# Designing a minibinder against a DUF3253 domain-containing protein

The binder covers a mostly helical surface near the N-terminus of its target, a DUF3253 domain-containing protein. Leucine and valine side chains form the middle of this patch, with acidic and polar residues around them.

Target sequence: MSQLIEDTILVLLSQVRDGESISPNDVAKTIDRENWQRELPKIRAVIIGLARQEKLQVLRKGKPIEPEGFKGVYRVRLPVAE

Starting binder, 89 residues: SERERAKALFETAAPMVEKSLERIKEGAGRMPPERVIRKLKLAARPAAFLRSLALAAGMPESVVQEVVAMGKEIESLIAENERKARALA

A model of the two together, with the target as the first chain:
Amino acid sequence: MSQLIEDTILVLLSQVRDGESISPNDVAKTIDRENWQRELPKIRAVIIGLARQEKLQVLRKGKPIEPEGFKGVYRVRLPVAE
Amino acid sequence: SERERAKALFETAAPMVEKSLERIKEGAGRMPPERVIRKLKLAARPAAFLRSLALAAGMPESVVQEVVAMGKEIESLIAENERKARALA
């Protein structure tokens, strides 16, 4: 399951330009169109793990944030050099 | 079922991965070969994922062969850009 989520994230990130982000809702809908909301907790856990490994960045309001303890709407992107 | 999920995901993901590869190819002349390589390596994993999905879904051999060809094209383009990067070094 987590590898399927990771691979789906990479498929969706392939659709965007460098620095652009995707929504976890789109990841969920890609995996399970009819019951996508059920996927969101698993997707969040995978994203947090990848962000801790510096393989992804979690964004809120366009800014990268720490993966620990965030709440609310977020997006994800591949890491960019600052 | 597992087969049904794999088929649905393949049908959604395959055009996305194909489009991303075409965009890399169209943009390759406008970026350094090192950047092209990075984008191609990022595309290689989604392409491998498509192959696994096609197999899990029991899709026709012609579909599997198209995905295999895409993966081979990605590897060939990586090798080409690695040669360009060395020539510029």

On binder helix 1, L9, A13, M16 and V17 cover a strip that includes target L4, V11 and L12, while S20 and R23 reach target S14. On helix 2, P46 and F49 meet target V11, R45 forms salt bridges with target E6 and D7, and K39 pairs with target D18.

All structures are models, and every binding outcome is a prediction computed from them rather than a measurement. Each round makes one or more swaps in the reference, the best binder so far, and is compared with it.

## Round 1: A79E

A79E leaves predicted binding essentially unchanged. The position lies on binder helix 3, where neither alanine nor glutamate makes lasting contact with the target. The swap is not kept.

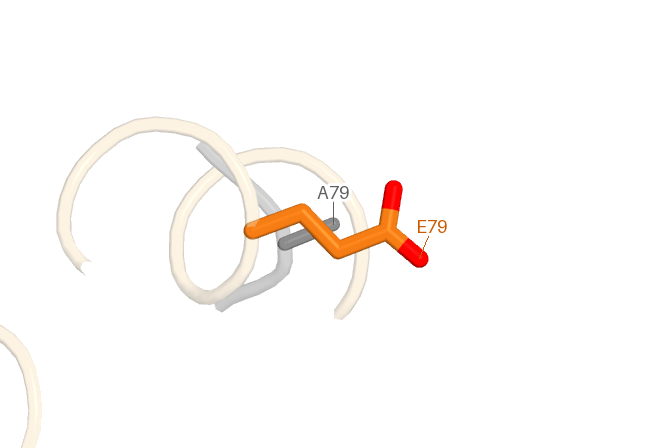
A79E, with the old side chain gray and the new one orange; target residues, blue in the close-ups, are too distant to appear here. The close-ups each come from a single predicted structure, whose polar contacts are dashed; the text follows the consensus of the predictions, so the two can differ.

## Round 2: S20D

With S20D, predicted binding is improved, and this design becomes the reference. Aspartate rests against target S14 from helix 1 just as serine does, while binder R23 loses its hydrogen bond to the backbone of target Q15. The side chain stays short and polar and gains a negative charge, but the contacts do not explain the benefit.

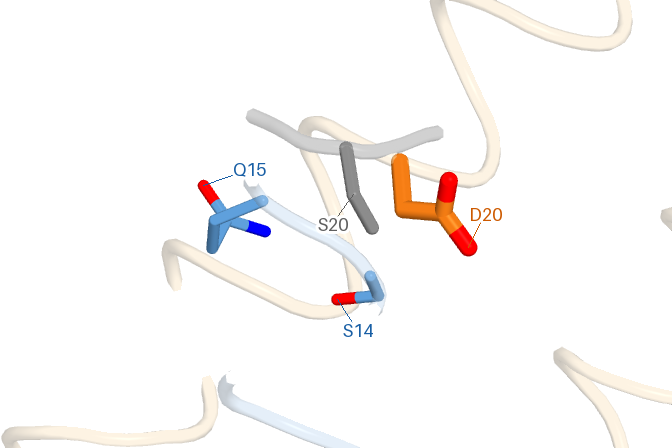
S20D beside target S14 and Q15.

## Round 3: M16H

M16H is expected to hurt binding badly and is dropped. The helix 1 methionine lies across target V11, L12 and Q15, with a backbone hydrogen bond to Q15. The histidine variant cannot be placed reliably on the target. A rigid, polar ring is probably a poor substitute for a flexible, nonpolar chain on this patch.

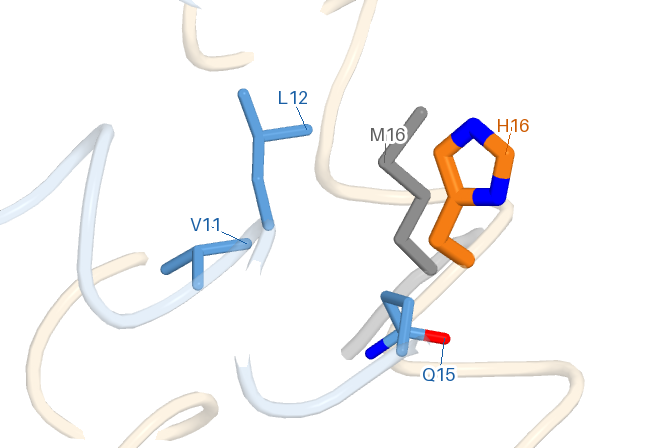
M16H with target V11, L12 and Q15.

## Round 4: R38L, R45K and P46K

Together, R38L, R45K and P46K greatly reduce predicted binding, so the reference stands. All are on helix 2, where R38 grazes target P79, R45 bridges to target E6 and D7, and P46 sits against target L10 and V11. No dependable model of the new complex emerges. Lysine at 45 keeps its charge, whereas lysine at 46 would bring a new one onto nonpolar surface. That is a plausible cost, though the swaps are not tested separately.

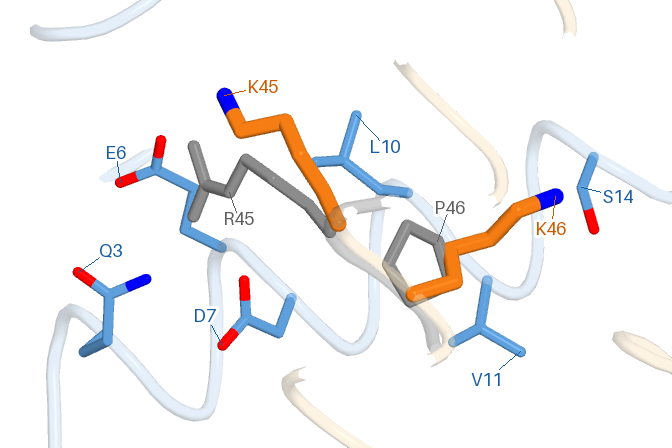
R45K and P46K overlaid on the reference pose, with target Q3, E6, D7, L10, V11 and S14.

## Round 5: R5V, K19S and L42I

Predicted binding falls sharply with R5V, K19S and L42I, and none is kept. In the reference, R5 on helix 1 forms a salt bridge with target D32, while K19 on the same helix and L42 on helix 2 only brush target Q15 and L78, respectively. Valine cannot supply that salt bridge, but the variant's placement is too uncertain to show which swap matters.

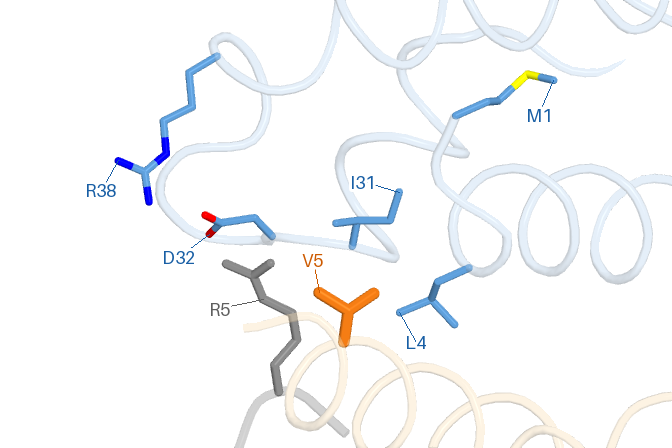
Binder swap R5V among target M1, L4, I31, D32 and R38.

## Round 6: F49D

F49D greatly improves predicted binding and is carried forward. The helix 2 phenylalanine covers target L4, D7 and V11, whereas aspartate lies against target Q3 and D7, close to the latter's like charge.

The binder also shifts. Its M16 gains target T8 and T30 and leaves L12, and its D20 reaches target V11. Binder L9 and A13 lose target T30 and V11, respectively. Neighboring acids should repel, so the gain more likely comes from this rearrangement than from the aspartate's own contacts.

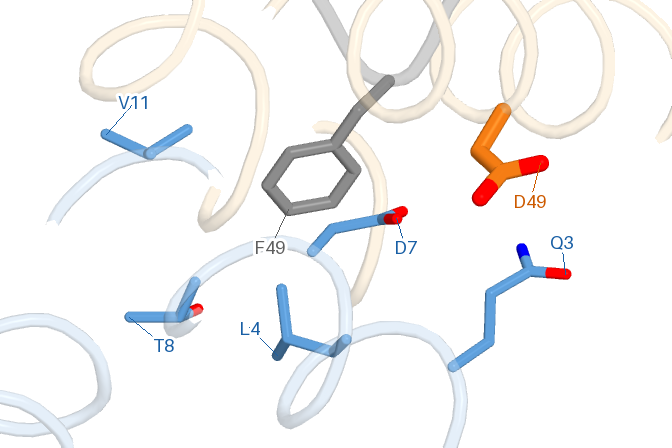
F49D with target Q3, L4, D7, T8 and V11.

## Round 7: P46N

P46N strongly reduces predicted binding, and the reference keeps its proline. In the shifted pose, that helix 2 ring nestles against target D7, L10 and V11. The asparagine variant has no well-defined binding position, which suggests that this arrangement depends on proline's compact shape or its effect on the helix backbone.

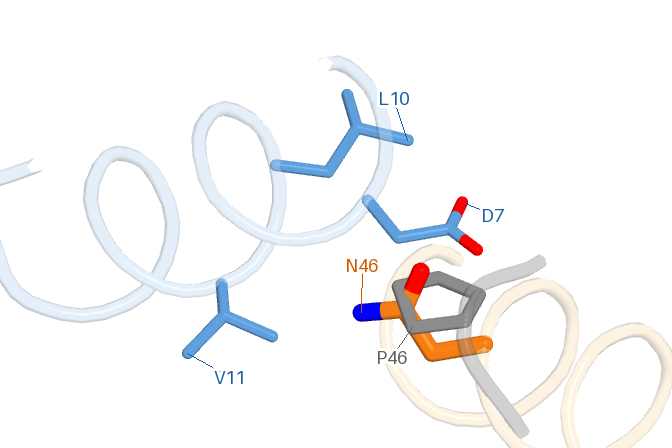
P46N superimposed on the reference pose, near target D7, L10 and V11.

## Round 8: R5K, A13V and R38Q

The combination of R5K, A13V and R38Q is expected to hurt binding severely and is discarded. Binder R5 and A13 now only skim target M1 and L4, but binder R38 has a salt bridge with target D18. Neutral glutamine would give up that pairing. This may contribute, although without a trustworthy model of the complex the helix 1 swaps remain suspects too.

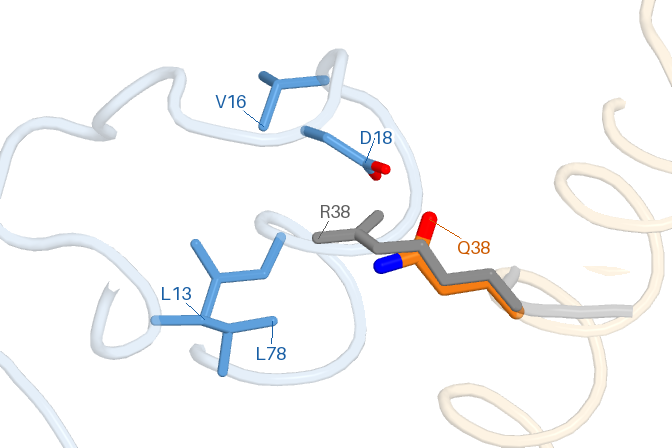
R38Q laid over the reference pose, with target L13, V16, D18 and L78.

## Round 9: P46G

Predicted binding is much reduced by P46G, which is not kept. Glycine has no side chain to replace proline's contact with target D7, L10 and V11, and it tends to loosen helices. Either effect could explain why the variant finds no clear seat on the target.

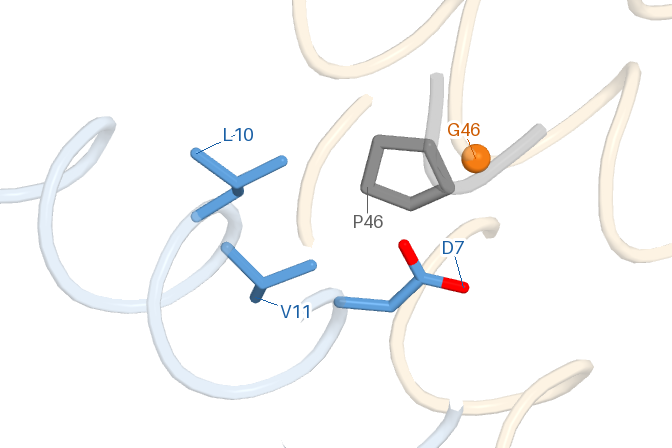
P46G placed on the reference pose beside target D7, L10 and V11.

## Round 10: R23H, I24Y and P46M

R23H, I24Y and P46M bring a large drop in predicted binding, leaving the reference as it is. On helix 1, R23 hydrogen-bonds to target Q15 and I24 just reaches target S14. The swaps shorten the first, enlarge the second and take P46 away from target D7, L10 and V11. The resulting pose is uncertain. Losing proline could be enough, given rounds 7 and 9, but its share is not isolated.

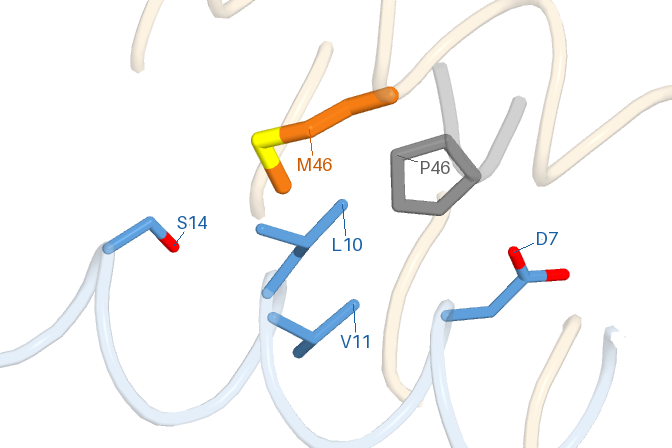
P46M with target D7, L10, V11 and S14.

## Round 11: A56E

A56E makes no appreciable difference to predicted binding. Neither residue at this helix 2 position engages the target consistently, so the added charge has no evident partner there. The reference retains alanine.

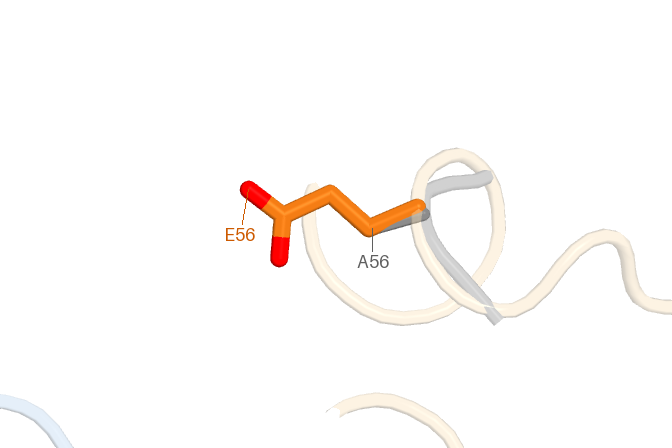
A56E, with no target residue near enough to show.

## Round 12: R38W

R38W reduces predicted binding and is set aside. Tryptophan lies against target D18 and L78 but cannot form arginine's salt bridge to D18, and binder R45 loses its close packing with target E6. The extra nonpolar contact apparently does not repay those losses.

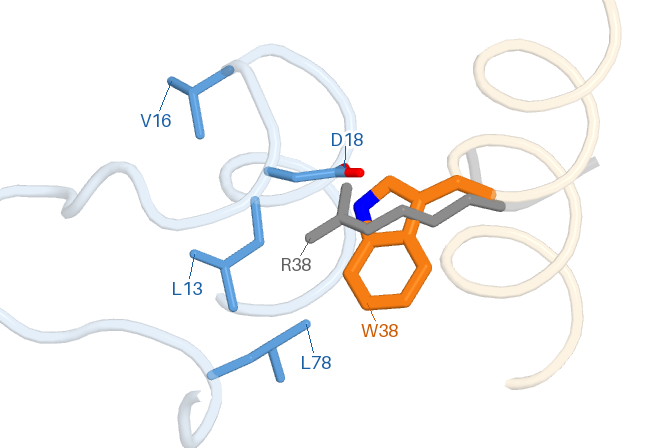
R38W next to target L13, V16, D18 and L78.

## Round 13: P46L

P46L is expected to hurt binding greatly, so proline stays. Its contacts with target D7, L10 and V11 give way to a complex that cannot be modeled with confidence. Leucine is nonpolar too, which suggests that this pose needs proline's particular geometry more than hydrophobicity alone.

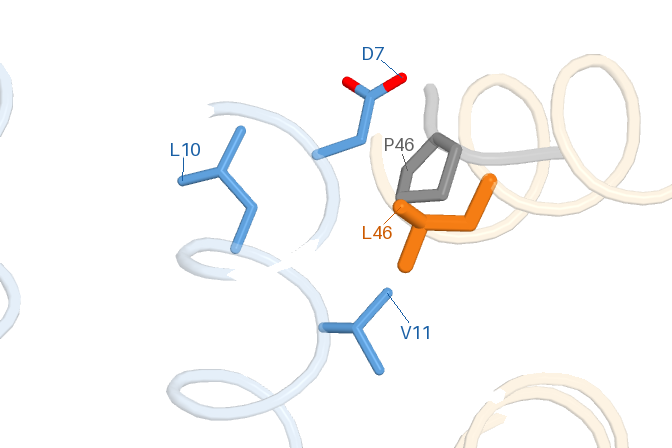
P46L facing target D7, L10 and V11.

## Round 14: P46N, D49F and A56E

Combining P46N, D49F and A56E improves predicted binding, and all three enter the reference. Where proline only packs, N46 hydrogen-bonds to the backbone of target L10 while still touching V11. F49 again covers target L4, D7 and V11, removing the acid beside D7, and E56 stays clear of the target.

The pose shifts again. Binder M16 leaves target T8 and T30 and regains L12 and Q15, including the backbone hydrogen bond, while binder D20 loses target V11. Since P46N alone is unfavorable in round 7, its value appears to depend on context. F49 is the likelier partner, as A56E alone is neutral in round 11.

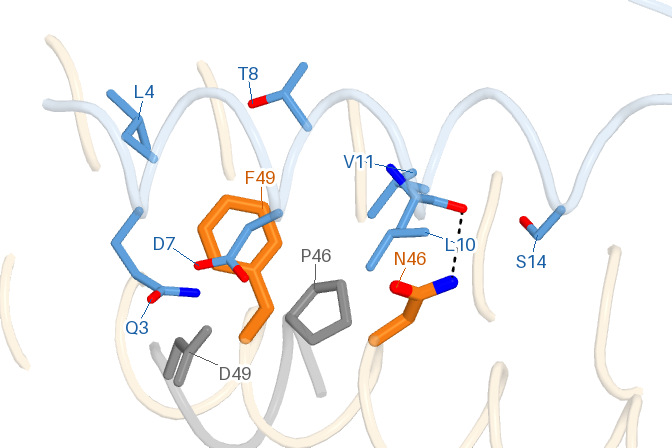
P46N and D49F with target Q3, L4, D7, T8, L10, V11 and S14.

## Round 15: N46P

The reversal N46P sharply reduces predicted binding, so asparagine is retained. Proline still touches target L10 and V11 but cannot donate the hydrogen bond. Binder R23 also loses its bond to the backbone of target Q15, and binder L42 comes away from target L10 and S14, although binder A13 gains target V11. This single swap isolates the benefit of N46 when F49 is present, plausibly through its hydrogen bond and the way it seats its neighbors.

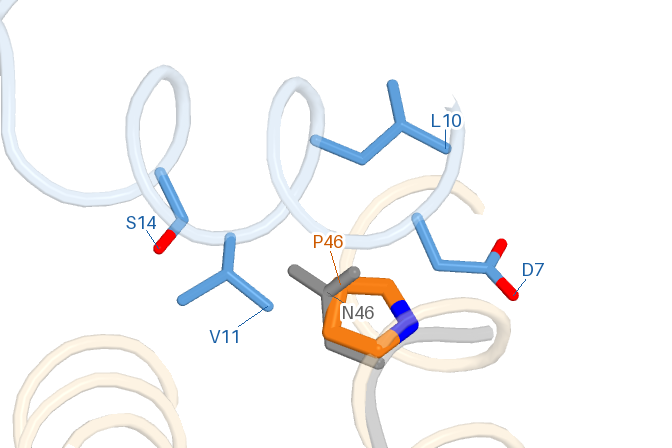
N46P beside target D7, L10, V11 and S14.

## Round 16: D20R, N46L and F49I

With D20R, N46L and F49I, predicted binding is heavily reduced, and the reference holds. R20 hydrogen-bonds to the backbone of target S14, the residue D20 rests against. L46 touches target L10, V11 and S14 without asparagine's hydrogen bond, and I49 meets target D7 and L10 but lacks phenylalanine's reach to L4 and V11.

On helix 1, L9 gains target D7 and T8 and A13 gains target V11, but M16 and V17 both lose target V11, and M16 also loses target L12. Disturbing this nonpolar center may outweigh the new contacts, though no single swap can be blamed.

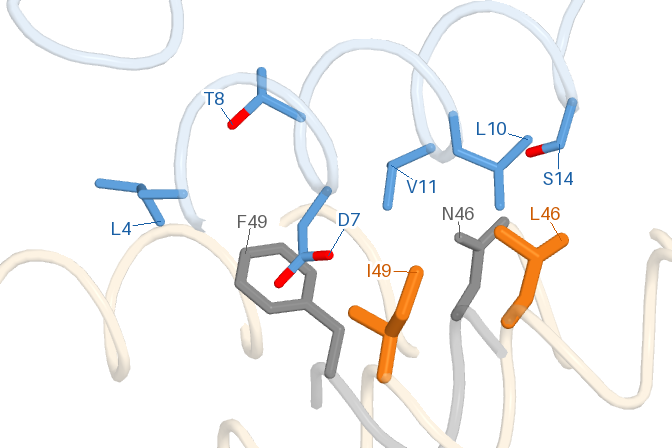
N46L and F49I with target L4, D7, T8, L10, V11 and S14.

## Round 17: M16F, D20S and F49I

M16F, D20S and F49I are together expected to hurt binding a great deal and are not adopted. The variant yields no reliable pose. It puts a rigid ring where methionine fits target V11, L12 and Q15, undoes the favorable round 2 swap beside target S14, and removes the aromatic cover over target L4, D7 and V11. Any of these could contribute.

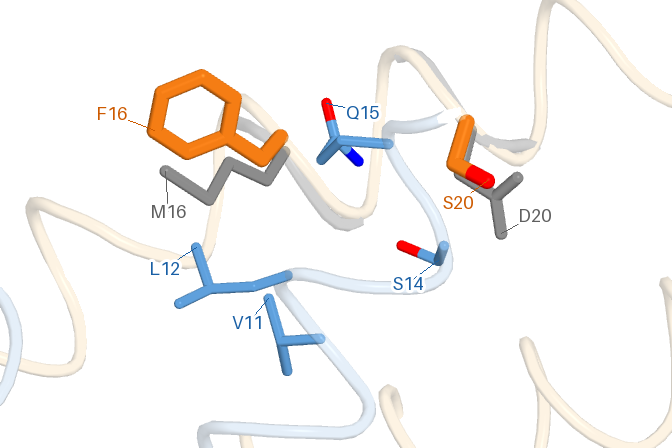
M16F and D20S overlaid on the reference pose, with target V11, L12, S14 and Q15.

## Round 18: A13L

Predicted binding is about the same with A13L, which is not kept. Leucine turns a glancing contact between this helix 1 position and target V11 into a full one, but binder N46 loses its hydrogen bond to target L10. The changes may offset each other, or that bond may be only part of asparagine's value.

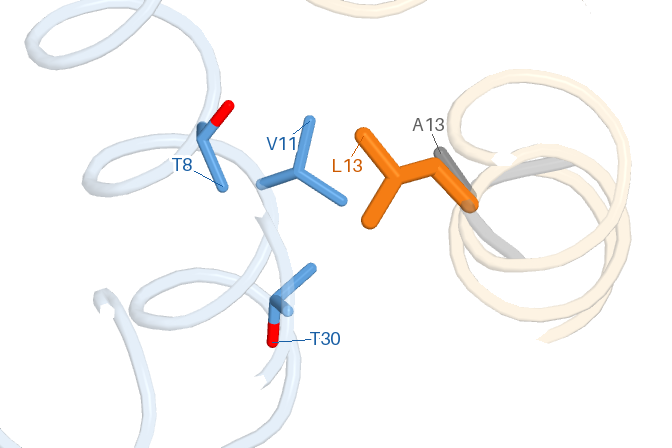
A13L near target T8, V11 and T30.

## The best design

The best design overall comes from round 14 and differs from the start by S20D, P46N and A56E. Its predicted binding is greatly improved over the starting binder, and its interface is modeled with confidence.

Final sequence: SERERAKALFETAAPMVEKDLERIKEGAGRMPPERVIRKLKLAARNAAFLRSLALEAGMPESVVQEVVAMGKEIESLIAENERKARALA

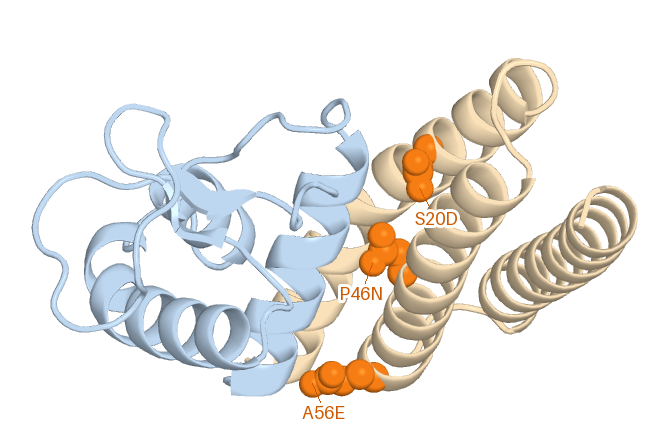
The final complex, with the target pale blue, the binder pale orange and the side chains that differ from the start as orange spheres.

## What this target wants from a binder

The predictions favor nonpolar cover around target V11, supplied by binder M16, V17 and F49, with binder R5 and L9 against target L4. Flexible methionine suits position 16, where histidine is strongly disfavored and phenylalanine appears only in an unfavorable combination.

Around that center, the models favor polar and charged partners: aspartate over serine at binder position 20 beside target S14, R23 at the backbone of target Q15, R45 facing target E6 and D7, and K39 facing target D18. Arginine is preferred to tryptophan at binder position 38 in the pose where it pairs with target D18. Glutamate at binder position 56 or 79, or leucine at 13, makes little predicted difference.

Binder positions 46 and 49 are best chosen together. With D49, proline beats every replacement tried at 46, but the most favored pair is N46 with F49, a small hydrogen-bond donor at the backbone of target L10 next to an aromatic ring over target L4 and V11. The predictions argue against glycine or leucine at 46, give no support to lysine or methionine there, and warn against assuming that a swap behaves the same once its neighbors change.